The site on this target, the mRNA-degrading endonuclease toxin of a Streptomycetaceae MazEF module, posed a problem of mixed chemistry. A binder had to cover aliphatic side chains spread over strands and a C-terminal helix while accommodating the polar side chains and exposed backbone among them.

Target sequence: MTEIQRGSVWRVPTVGRDRTVLVVQHNAVIKHHPGGVACLIIQEVEDARDTLLTVVIEEPVRGAVMASDGHQFRPLRFEQGKCLGYLSAEDMERVNTALRAALDL

Starting nanobody (VHH) sequence: QVQLQESGGGLVQAGGSLRLSCKASGITVSEYVMTWYRQAPGKERELVALIFPWGFIETVDSVKGRFTISRDNVQNTVYLEMNNLKPEDTAVYYCNALDLSTGVRYWGQGTQVTVSS

The two are predicted to dock like this:
Amino acid sequence: MTEIQRGSVWRVPTVGRDRTVLVVQHNAVIKHHPGGVACLIIQEVEDARDTLLTVVIEEPVRGAVMASDGHQFRPLRFEQGKCLGYLSAEDMERVNTALRAALDL
Amino acid sequence: QVQLQESGGGLVQAGGSLRLSCKASGITVSEYVMTWYRQAPGKERELVALIFPWGFIETVDSVKGRFTISRDNVQNTVYLEMNNLKPEDTAVYYCNALDLSTGVRYWGQGTQVTVSS
């Protein structure tokens, strides 16, 4: 199985439907705290609100993430899922900026 | 009547370890962004580490690898485990809770950490 790493994008099975998610947790935390892996849900761009906390990405999939809309997934979900690729360093920095901006609300 | 009560501070020699606790009442820690801040004499308050309701953890570079934030939802408590302490870590450490939906913040009274050389 592909290693679960920050910046990776996965399709994971959940109750009712599959979700596309971005791993945002730092790798050291994932390695040492194997409970839930902190992710942002990647939504359809058409469904996402246009806010300061929203980041639209084009690769590895087209979608929108909202820094306030996170979720934890157990590693088993990733074993049953598929890695679709990684965000670029530039897009990941936009996500980092959005996460920091959430603290100023 | 939200209250955040920090404890676990004290005097420790450089290279030592402490674990700070922030016991919350009136809120549920897993529903808030829980943050540790610190303020040294004559300096501005600075962020140290945080944990989001959905589990995202961030730690500032100056303490990365040495400090670890965690929470215990059963005890409704947030911790800061501090290892390999240095004199520059000397400060009053504050617990903060932020409600992402309202922007409301709560602060604890702080606990003193003093690291001697």
């Amino acid at each position: 199985m592909t290693e679960i790493q920050r910046g990776s994008v996965w399709r994971v099975p959940t109750v009712g439907r599959d979700r596309t998610v971005l791993v945002v947790q730092h790798n050291a935390v994932i390695k040492h705290h194997p409970g839930g892996v902190a992710c942002l849900i990647i939504q359809e761009v058409e469904d996402a609100r246009d806010t300061l906390l929203t980041v639209v990405i084009e690769e590895p999939v087209r979608g929108a993430v909202m820094a306030s809309d996170g979720h934890q997934f157990r590693p088993l979900r990733f074993e049953q899922g598929k890695c679709l690729g990684y965000l670029s360093a530039e897009d990941m920095e936009r996500v980092n900026t959005a996460l920091r901006a959430a603290l100023d609300l | 009547q939200v209250q955040l009560q920090e404890s676990g501070g004290g005097l420790v020699q450089a290279g030592g370890s402490l674990r700070l606790s922030c016991k919350a009442s009136g809120i549920t820690v897993s529903e808030y962004v829980m943050t540790w801040y610190r303020q040294a004499p004559g300096k501005e308050r600075e962020l140290v580490a945080l944990i989001f309701p959905w589990g995202f953890i961030e730690t500032v570079d100056s303490v990365k690898g040495r400090f670890t934030i965690s929470r215990d939802n059963v005890q409704n408590t947030v911790y800061l485990e501090m290892n390999n302490l240095k004199p520059e870590d000397t400060a009053v450490y504050y617990c903060n809770a932020l409600d992402l939906s309202t922007g409301v913040r709560y602060w604890g009274q702080g606990t003193q950490v003093t690291v001697s050389s």

All structures and binding outcomes described here were computed, and none was measured. Numbering runs sequentially along each chain rather than by an antibody scheme, and residues belong to the binder unless assigned to the target.

In the starting model, CDR2 supplied most of the interface. W54 lay in a pocket formed by target V24, A38, L40, G70, H71 and L99, with F56 nearby against target V24, Q25, H26 and L99. L50 and F52, together with L98, L100 and R105 of CDR3, met the target helix around A102 and L103. This design served as the initial lead.

The first variant carried G103D, at a CDR3 glycine that only grazed target L105. It scored below the starting design and could not be placed reliably on the target. A carboxylate may have been unwelcome near the end of the target helix, where backbone carbonyls concentrate partial negative charge.

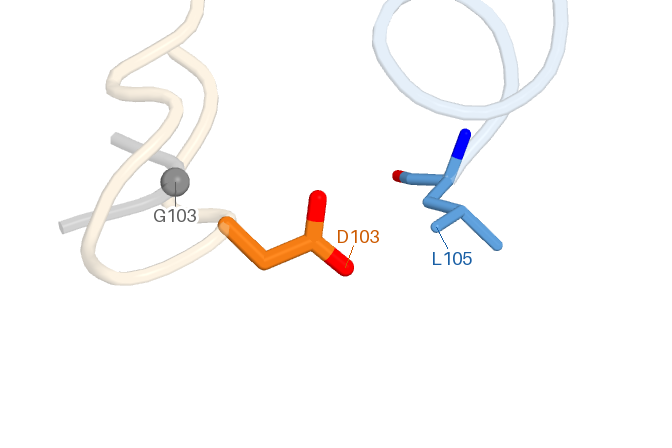
G103D is shown beside target L105, with the old residue in gray, the new side chain in orange and the target in blue. The close-ups each come from a single predicted structure, whose polar contacts are dashed; the text follows the consensus of the predictions, so the two can differ.

G55D+F56Y+E58M altered a glycine with a backbone hydrogen bond to target Q25, the ring beside target V24, and a glutamate hydrogen-bonded to target H26. The combination scored far below the starting design, with no dependable binding geometry. Reduced backbone freedom at position 55 or loss of the acid at 58 could have been responsible, but the substitutions were not separated.

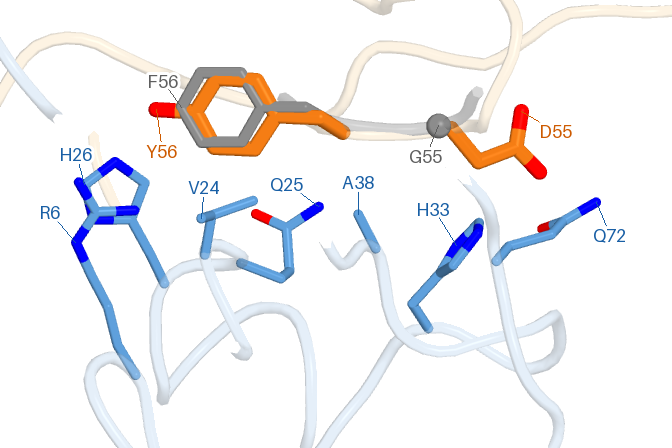
F56Y and G55D are shown with target residues including V24, Q25, H26 and Q72.

W54F+F56Y exchanged both the indole in the target pocket and the phenyl ring against target V24, Q25, H26 and L99. This variant scored far above the starting design and became the current lead. F54 kept the backbone hydrogen bond to target Q72 and most of the packing, gaining target C39 and losing L99. Y56 added a hydrogen bond to target H26, while F52 lost contact with target L103. A hydroxyl plausibly suited this partly polar edge, although neither substitution could be credited alone.

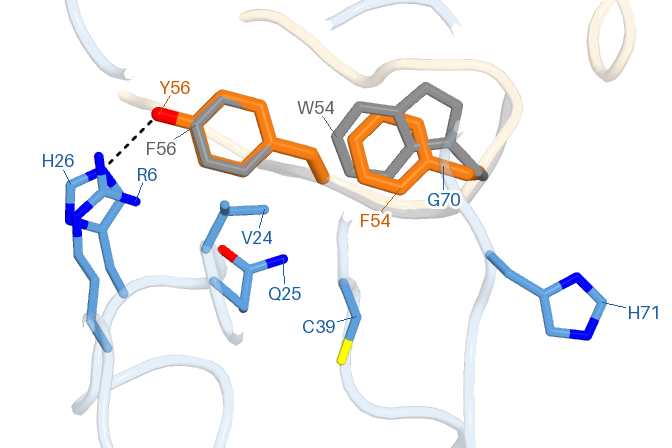
W54F and F56Y are shown among target V24, Q25, H26, C39, G70 and H71.

G103W put a large aromatic residue in place of the glycine that brushed target L105. The result scored below the current lead. W103 rested against target A101, A102 and L105, and target A102 gained contacts with L98 and R105 while losing F52. The added contacts did not explain the decline, though the rearrangement along the helix may have carried a cost.

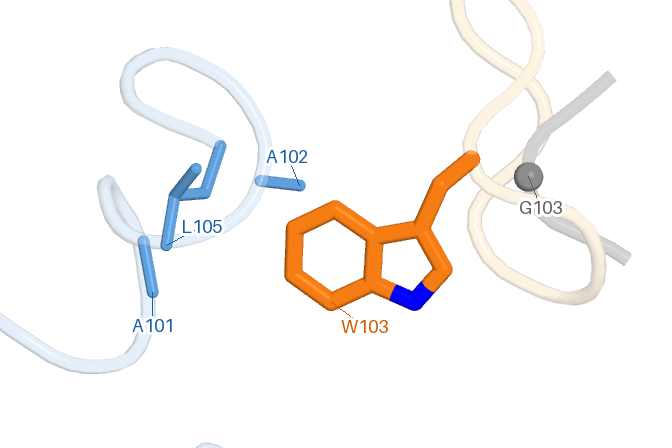
G103W is shown with target A101, A102 and L105.

In L50I+F54L+R105S, the residues replaced were a leucine against target L103, the pocket phenylalanine, and an arginine hydrogen-bonded to the backbone of target L103. The variant scored far below the current lead, and its placement was uncertain. It may have weakened the pocket and helix contacts at once.

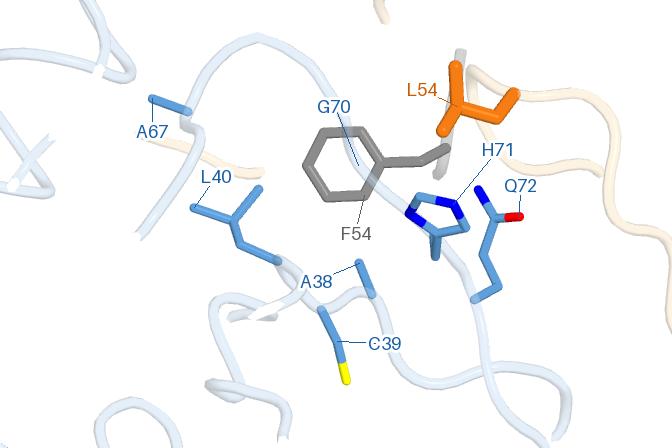
F54L is shown with target residues including A38, C39, L40 and H71.

G55P+L100V+G103R changed residues that had, respectively, bonded through the backbone to target Q25, touched target A102 and skimmed target L105. It scored far below the current lead, and no convincing complex emerged. Proline restricts the backbone and lacks an amide hydrogen, so distortion of CDR2 was a reasonable but unproven explanation.

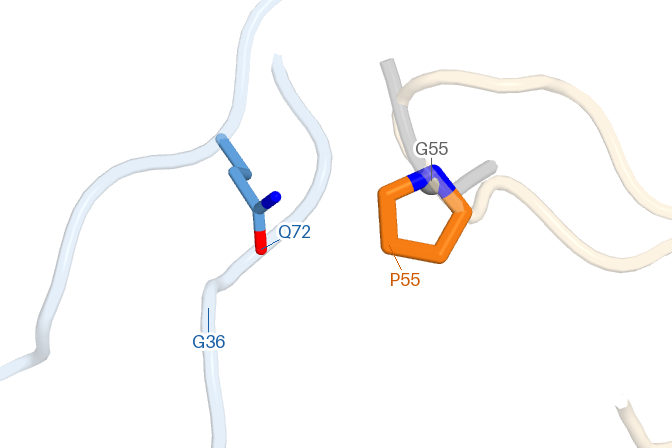
G55P is shown near target G36 and Q72.

L98A shortened a CDR3 leucine that lay against target L103. This substitution scored below the current lead. A98 made no persistent target contact, and F52 traded target L99 for L103. The leucine probably supplied useful nonpolar cover for the helix that a methyl group could not reach.

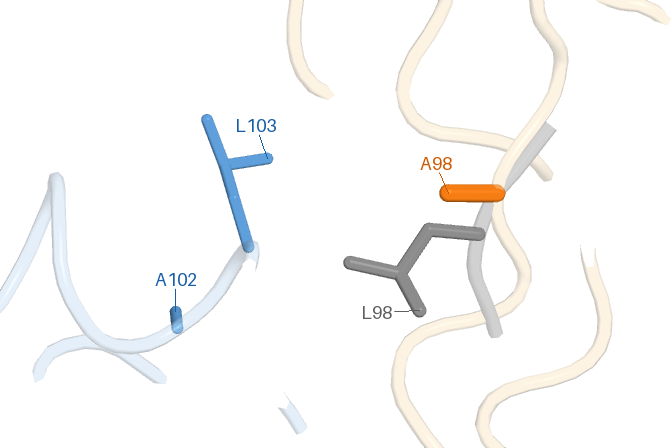
L98A is shown beside target A102 and L103.

Y56W enlarged the ring that contacted target V24, Q25 and L99 and hydrogen-bonded to target H26. The variant scored far below the current lead and had no well-defined position on the target. Aromatic character alone appeared insufficient, perhaps because the indole was too broad for the space.

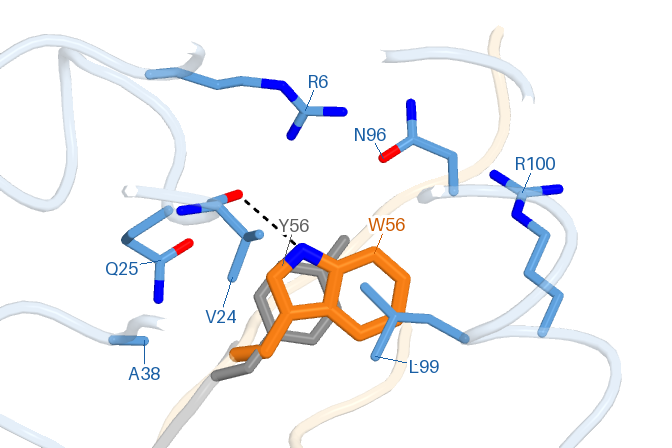
Y56W is shown with target residues including R6, V24, Q25 and L99.

Y56D replaced the same tyrosine, seated against target V24 through H26, with a short acid. It too scored far below the current lead. No reliable complex was predicted, but aspartate would be expected to remove the ring's packing and bring a charge near target V24 and L99.

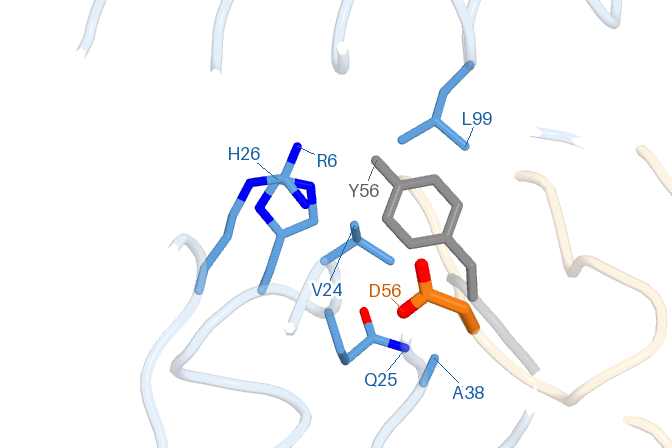
Y56D is overlaid on the earlier design's pose near target V24, Q25, H26 and L99.

F54Y+G55A+Y56S rewrote the consecutive residues that filled the pocket, bonded to target Q25 and covered target H26. Together they scored far below the current lead, leaving the binding mode unresolved. Loss of the ring at 56 was one plausible cause, alongside a hydroxyl in the largely nonpolar pocket and a less flexible backbone at 55.

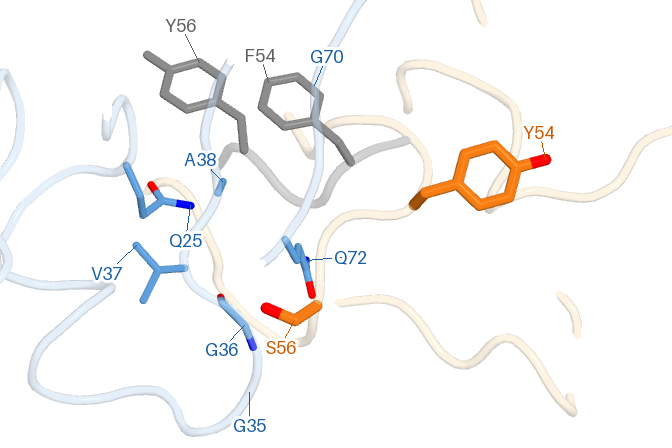
F54Y and Y56S are overlaid on the earlier design's pose near target Q25, A38, G70 and Q72.

F54L+L98A reduced both the pocket residue, next to target A38 and L40, and the leucine on target L103. The pair scored far below the current lead and gave no trustworthy geometry. Because L98A alone had cost less, leucine at 54 probably added to the loss, perhaps by filling the pocket less well than a flat ring.

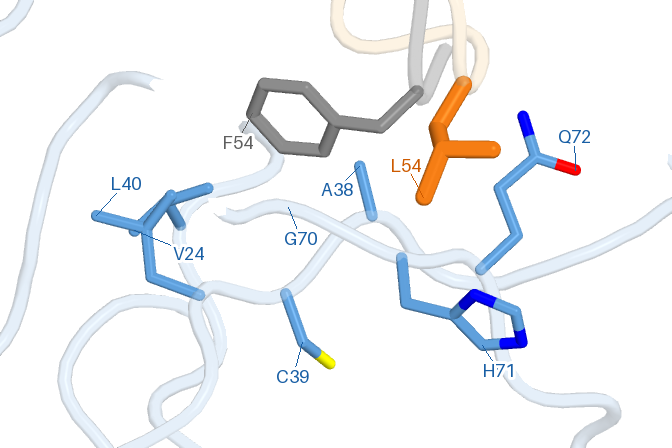
F54L is overlaid on the earlier design's pose among target V24, A38, L40 and H71.

F54G+L100I removed the side chain from the pocket and changed the branching of the leucine on target A102. This variant scored far below the current lead. Its orientation was uncertain, and an emptied pocket seemed a likelier cause than the conservative change at 100.

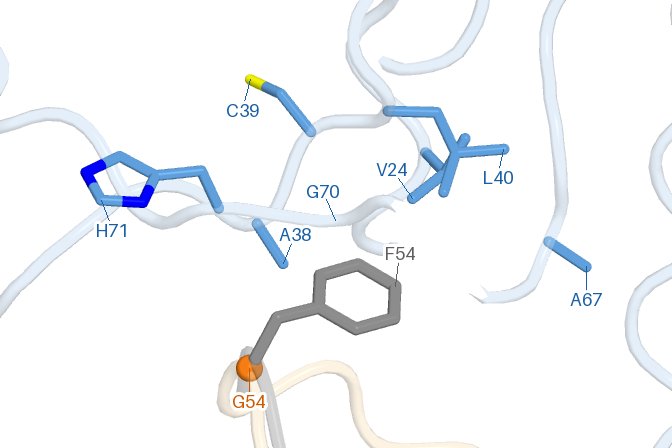
F54G is overlaid on the earlier design's pose among target V24, A38, C39 and L40.

With F54M+Y56W, a flexible thioether replaced the pocket ring, and an indole replaced the tyrosine bonded to target H26. The design scored far below the current lead, again without a credible complex. Y56W had been very costly by itself, so little could be inferred about methionine.

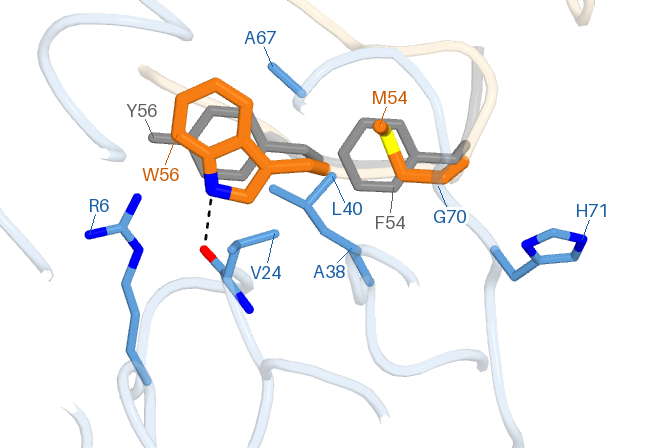
F54M and Y56W are shown with target residues including R6, V24, L40 and H71.

E58D shortened a CDR2 acid that, in the current lead, made only marginal contact with target H26. It scored above that design and was carried forward. D58 lay against target H26, hydrogen-bonded to it and formed a salt bridge with target R100, while binder R105 gained a hydrogen bond to the backbone of target L105. Since the charge was unchanged, the benefit probably came from better placement of the carboxylate.

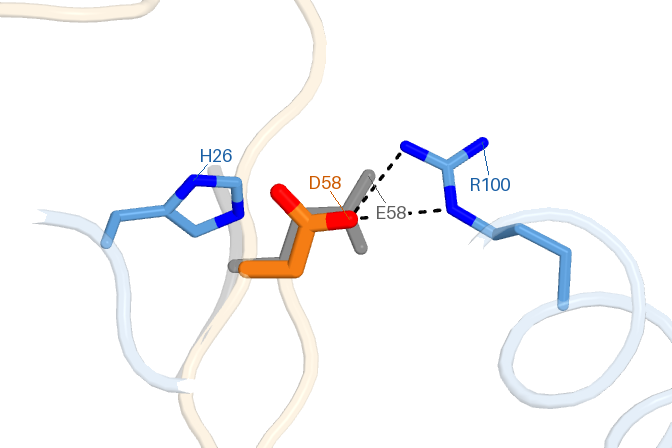
E58D is shown with target H26 and R100.

I57L changed a CDR2 residue at the fringe of target Q25 and H26. The variant scored about level with the current lead and was not retained. L57 reached target V29, but this peripheral contact apparently added little.

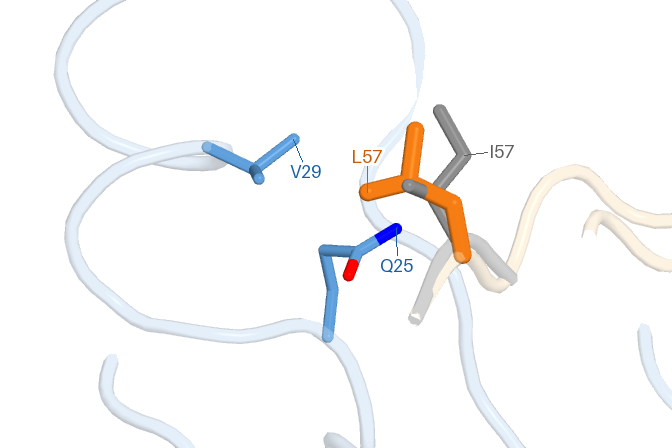
I57L is shown beside target Q25 and V29.

I57L+G103R combined that substitution with an arginine in place of the glycine that grazed target L105. It scored roughly even with the current lead, which was kept. L57 again met target V29, and R103 leaned on target L105 while hydrogen-bonding to the backbone of target A102, L103 and L105. V33 and T35 gained contact with target L103 as L50 lost it, and R105 gave up its bond to target L105. The gains and losses may have cancelled.

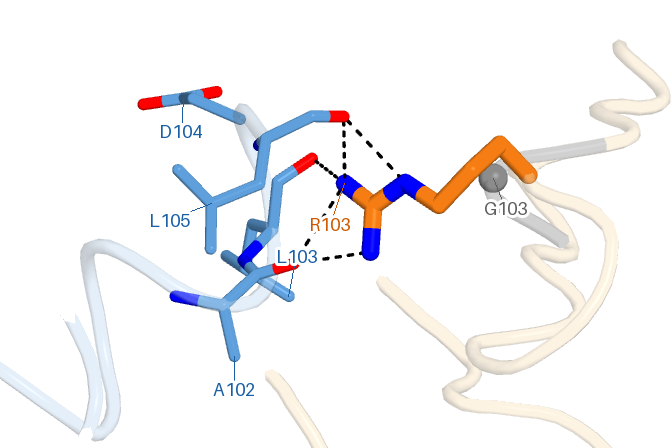
G103R is shown with target A102, L103, D104 and L105.

T35W+L50D altered two neighbors of target L103, a CDR1 threonine that scarcely reached it and a leucine that rested on it. The outcome was a variant scoring far below the current lead, with no secure placement. Crowding by the indole, a charge beside the target leucine, or both could have accounted for this.

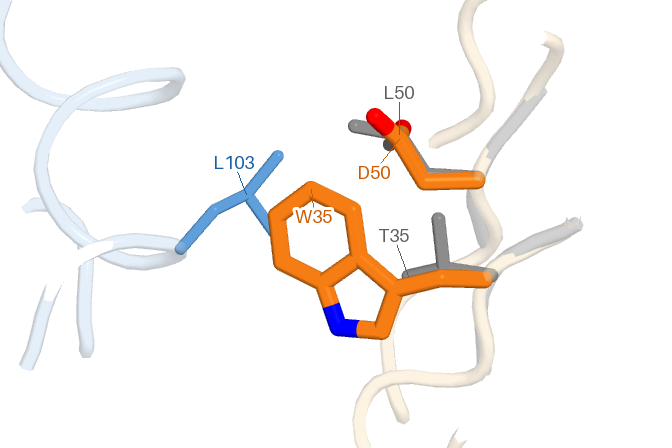
L50D and T35W are overlaid on the earlier design's pose beside target L103.

Y56H substituted an imidazole for the tyrosine, which by then contacted target V24, Q25 and L99 without its bond to H26. It scored far below the current lead, and the model did not settle on a complex. Taken with the tryptophan and aspartate results, this suggested a need for the size and nonpolar face of a six-membered ring.

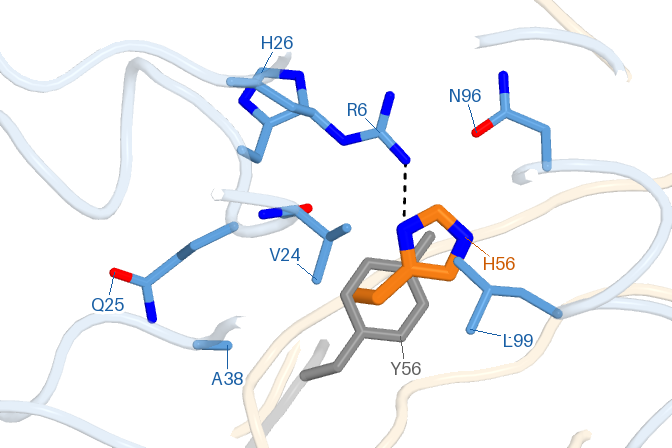
Y56H is shown with target residues including V24, Q25, H26 and L99.

V33A+F54W+G103R trimmed a CDR1 valine at the edge of target L103, returned tryptophan to the pocket held by F54, and replaced the glycine near target L105. This variant scored above the current lead and succeeded it. A33 remained marginal, W54 regained target L99 in place of C39, and R103 contacted target L105 and hydrogen-bonded to the backbone of target A102 and L103. T35 and F52 gained target L103, whereas L50 lost it, F52 lost target A102 and L47 lost target R100. Arginine plausibly complemented the carbonyls at the helix end, but it had brought no gain alongside I57L, and the improvement could be assigned only to the combination.

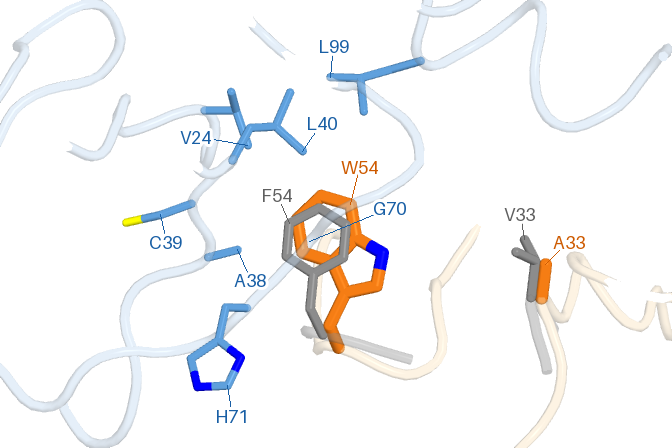
F54W and V33A are shown with target residues including V24, A38, L40, H71 and L99.

That variant was the best design overall. It differed from the start by V33A+F56Y+E58D+G103R, scored far above it and had a confidently predicted interface.

Final sequence: QVQLQESGGGLVQAGGSLRLSCKASGITVSEYAMTWYRQAPGKERELVALIFPWGYIDTVDSVKGRFTISRDNVQNTVYLEMNNLKPEDTAVYYCNALDLSTRVRYWGQGTQVTVSS

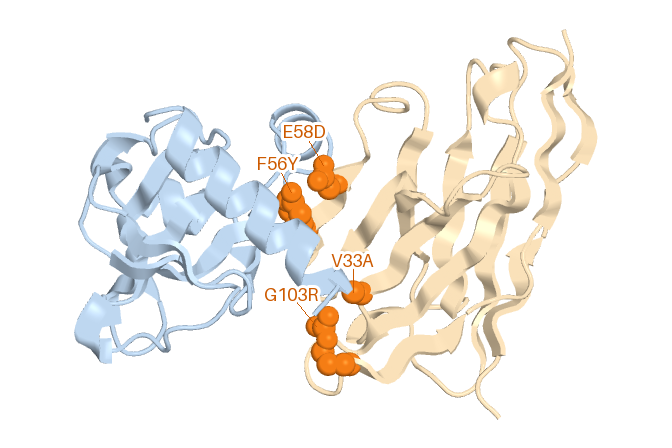
The whole final complex is shown with the target in pale blue, the binder in pale orange and the side chains that differ from the start as orange spheres.

The predictions favored a binder anchored through CDR2. Position 54 called for tryptophan or phenylalanine in the pocket around target V24, A38, L40 and H71, although the two were never compared in isolation. Position 56 suited a six-membered aromatic ring, tyrosine in the higher-scoring designs, and position 58 favored aspartate over glutamate for engaging target H26 and R100. Glycine, with its backbone bond to target Q25, was the safest choice at 55, though its replacements all came with other substitutions. Along the target helix, the models favored covering target L103 with L98, joined by T35, L47 and F52, and accommodated arginines at binder positions 103 and 105 as donors to the exposed backbone.

The predictions argued against tryptophan, histidine or aspartate at 56, aspartate or tryptophan at 103, and shortening L98 to alanine. With less certainty, because the evidence came from combinations, they also disfavored a nonaromatic residue at 54 and the pairing of bulk at 35 with an acid at 50 beside target L103.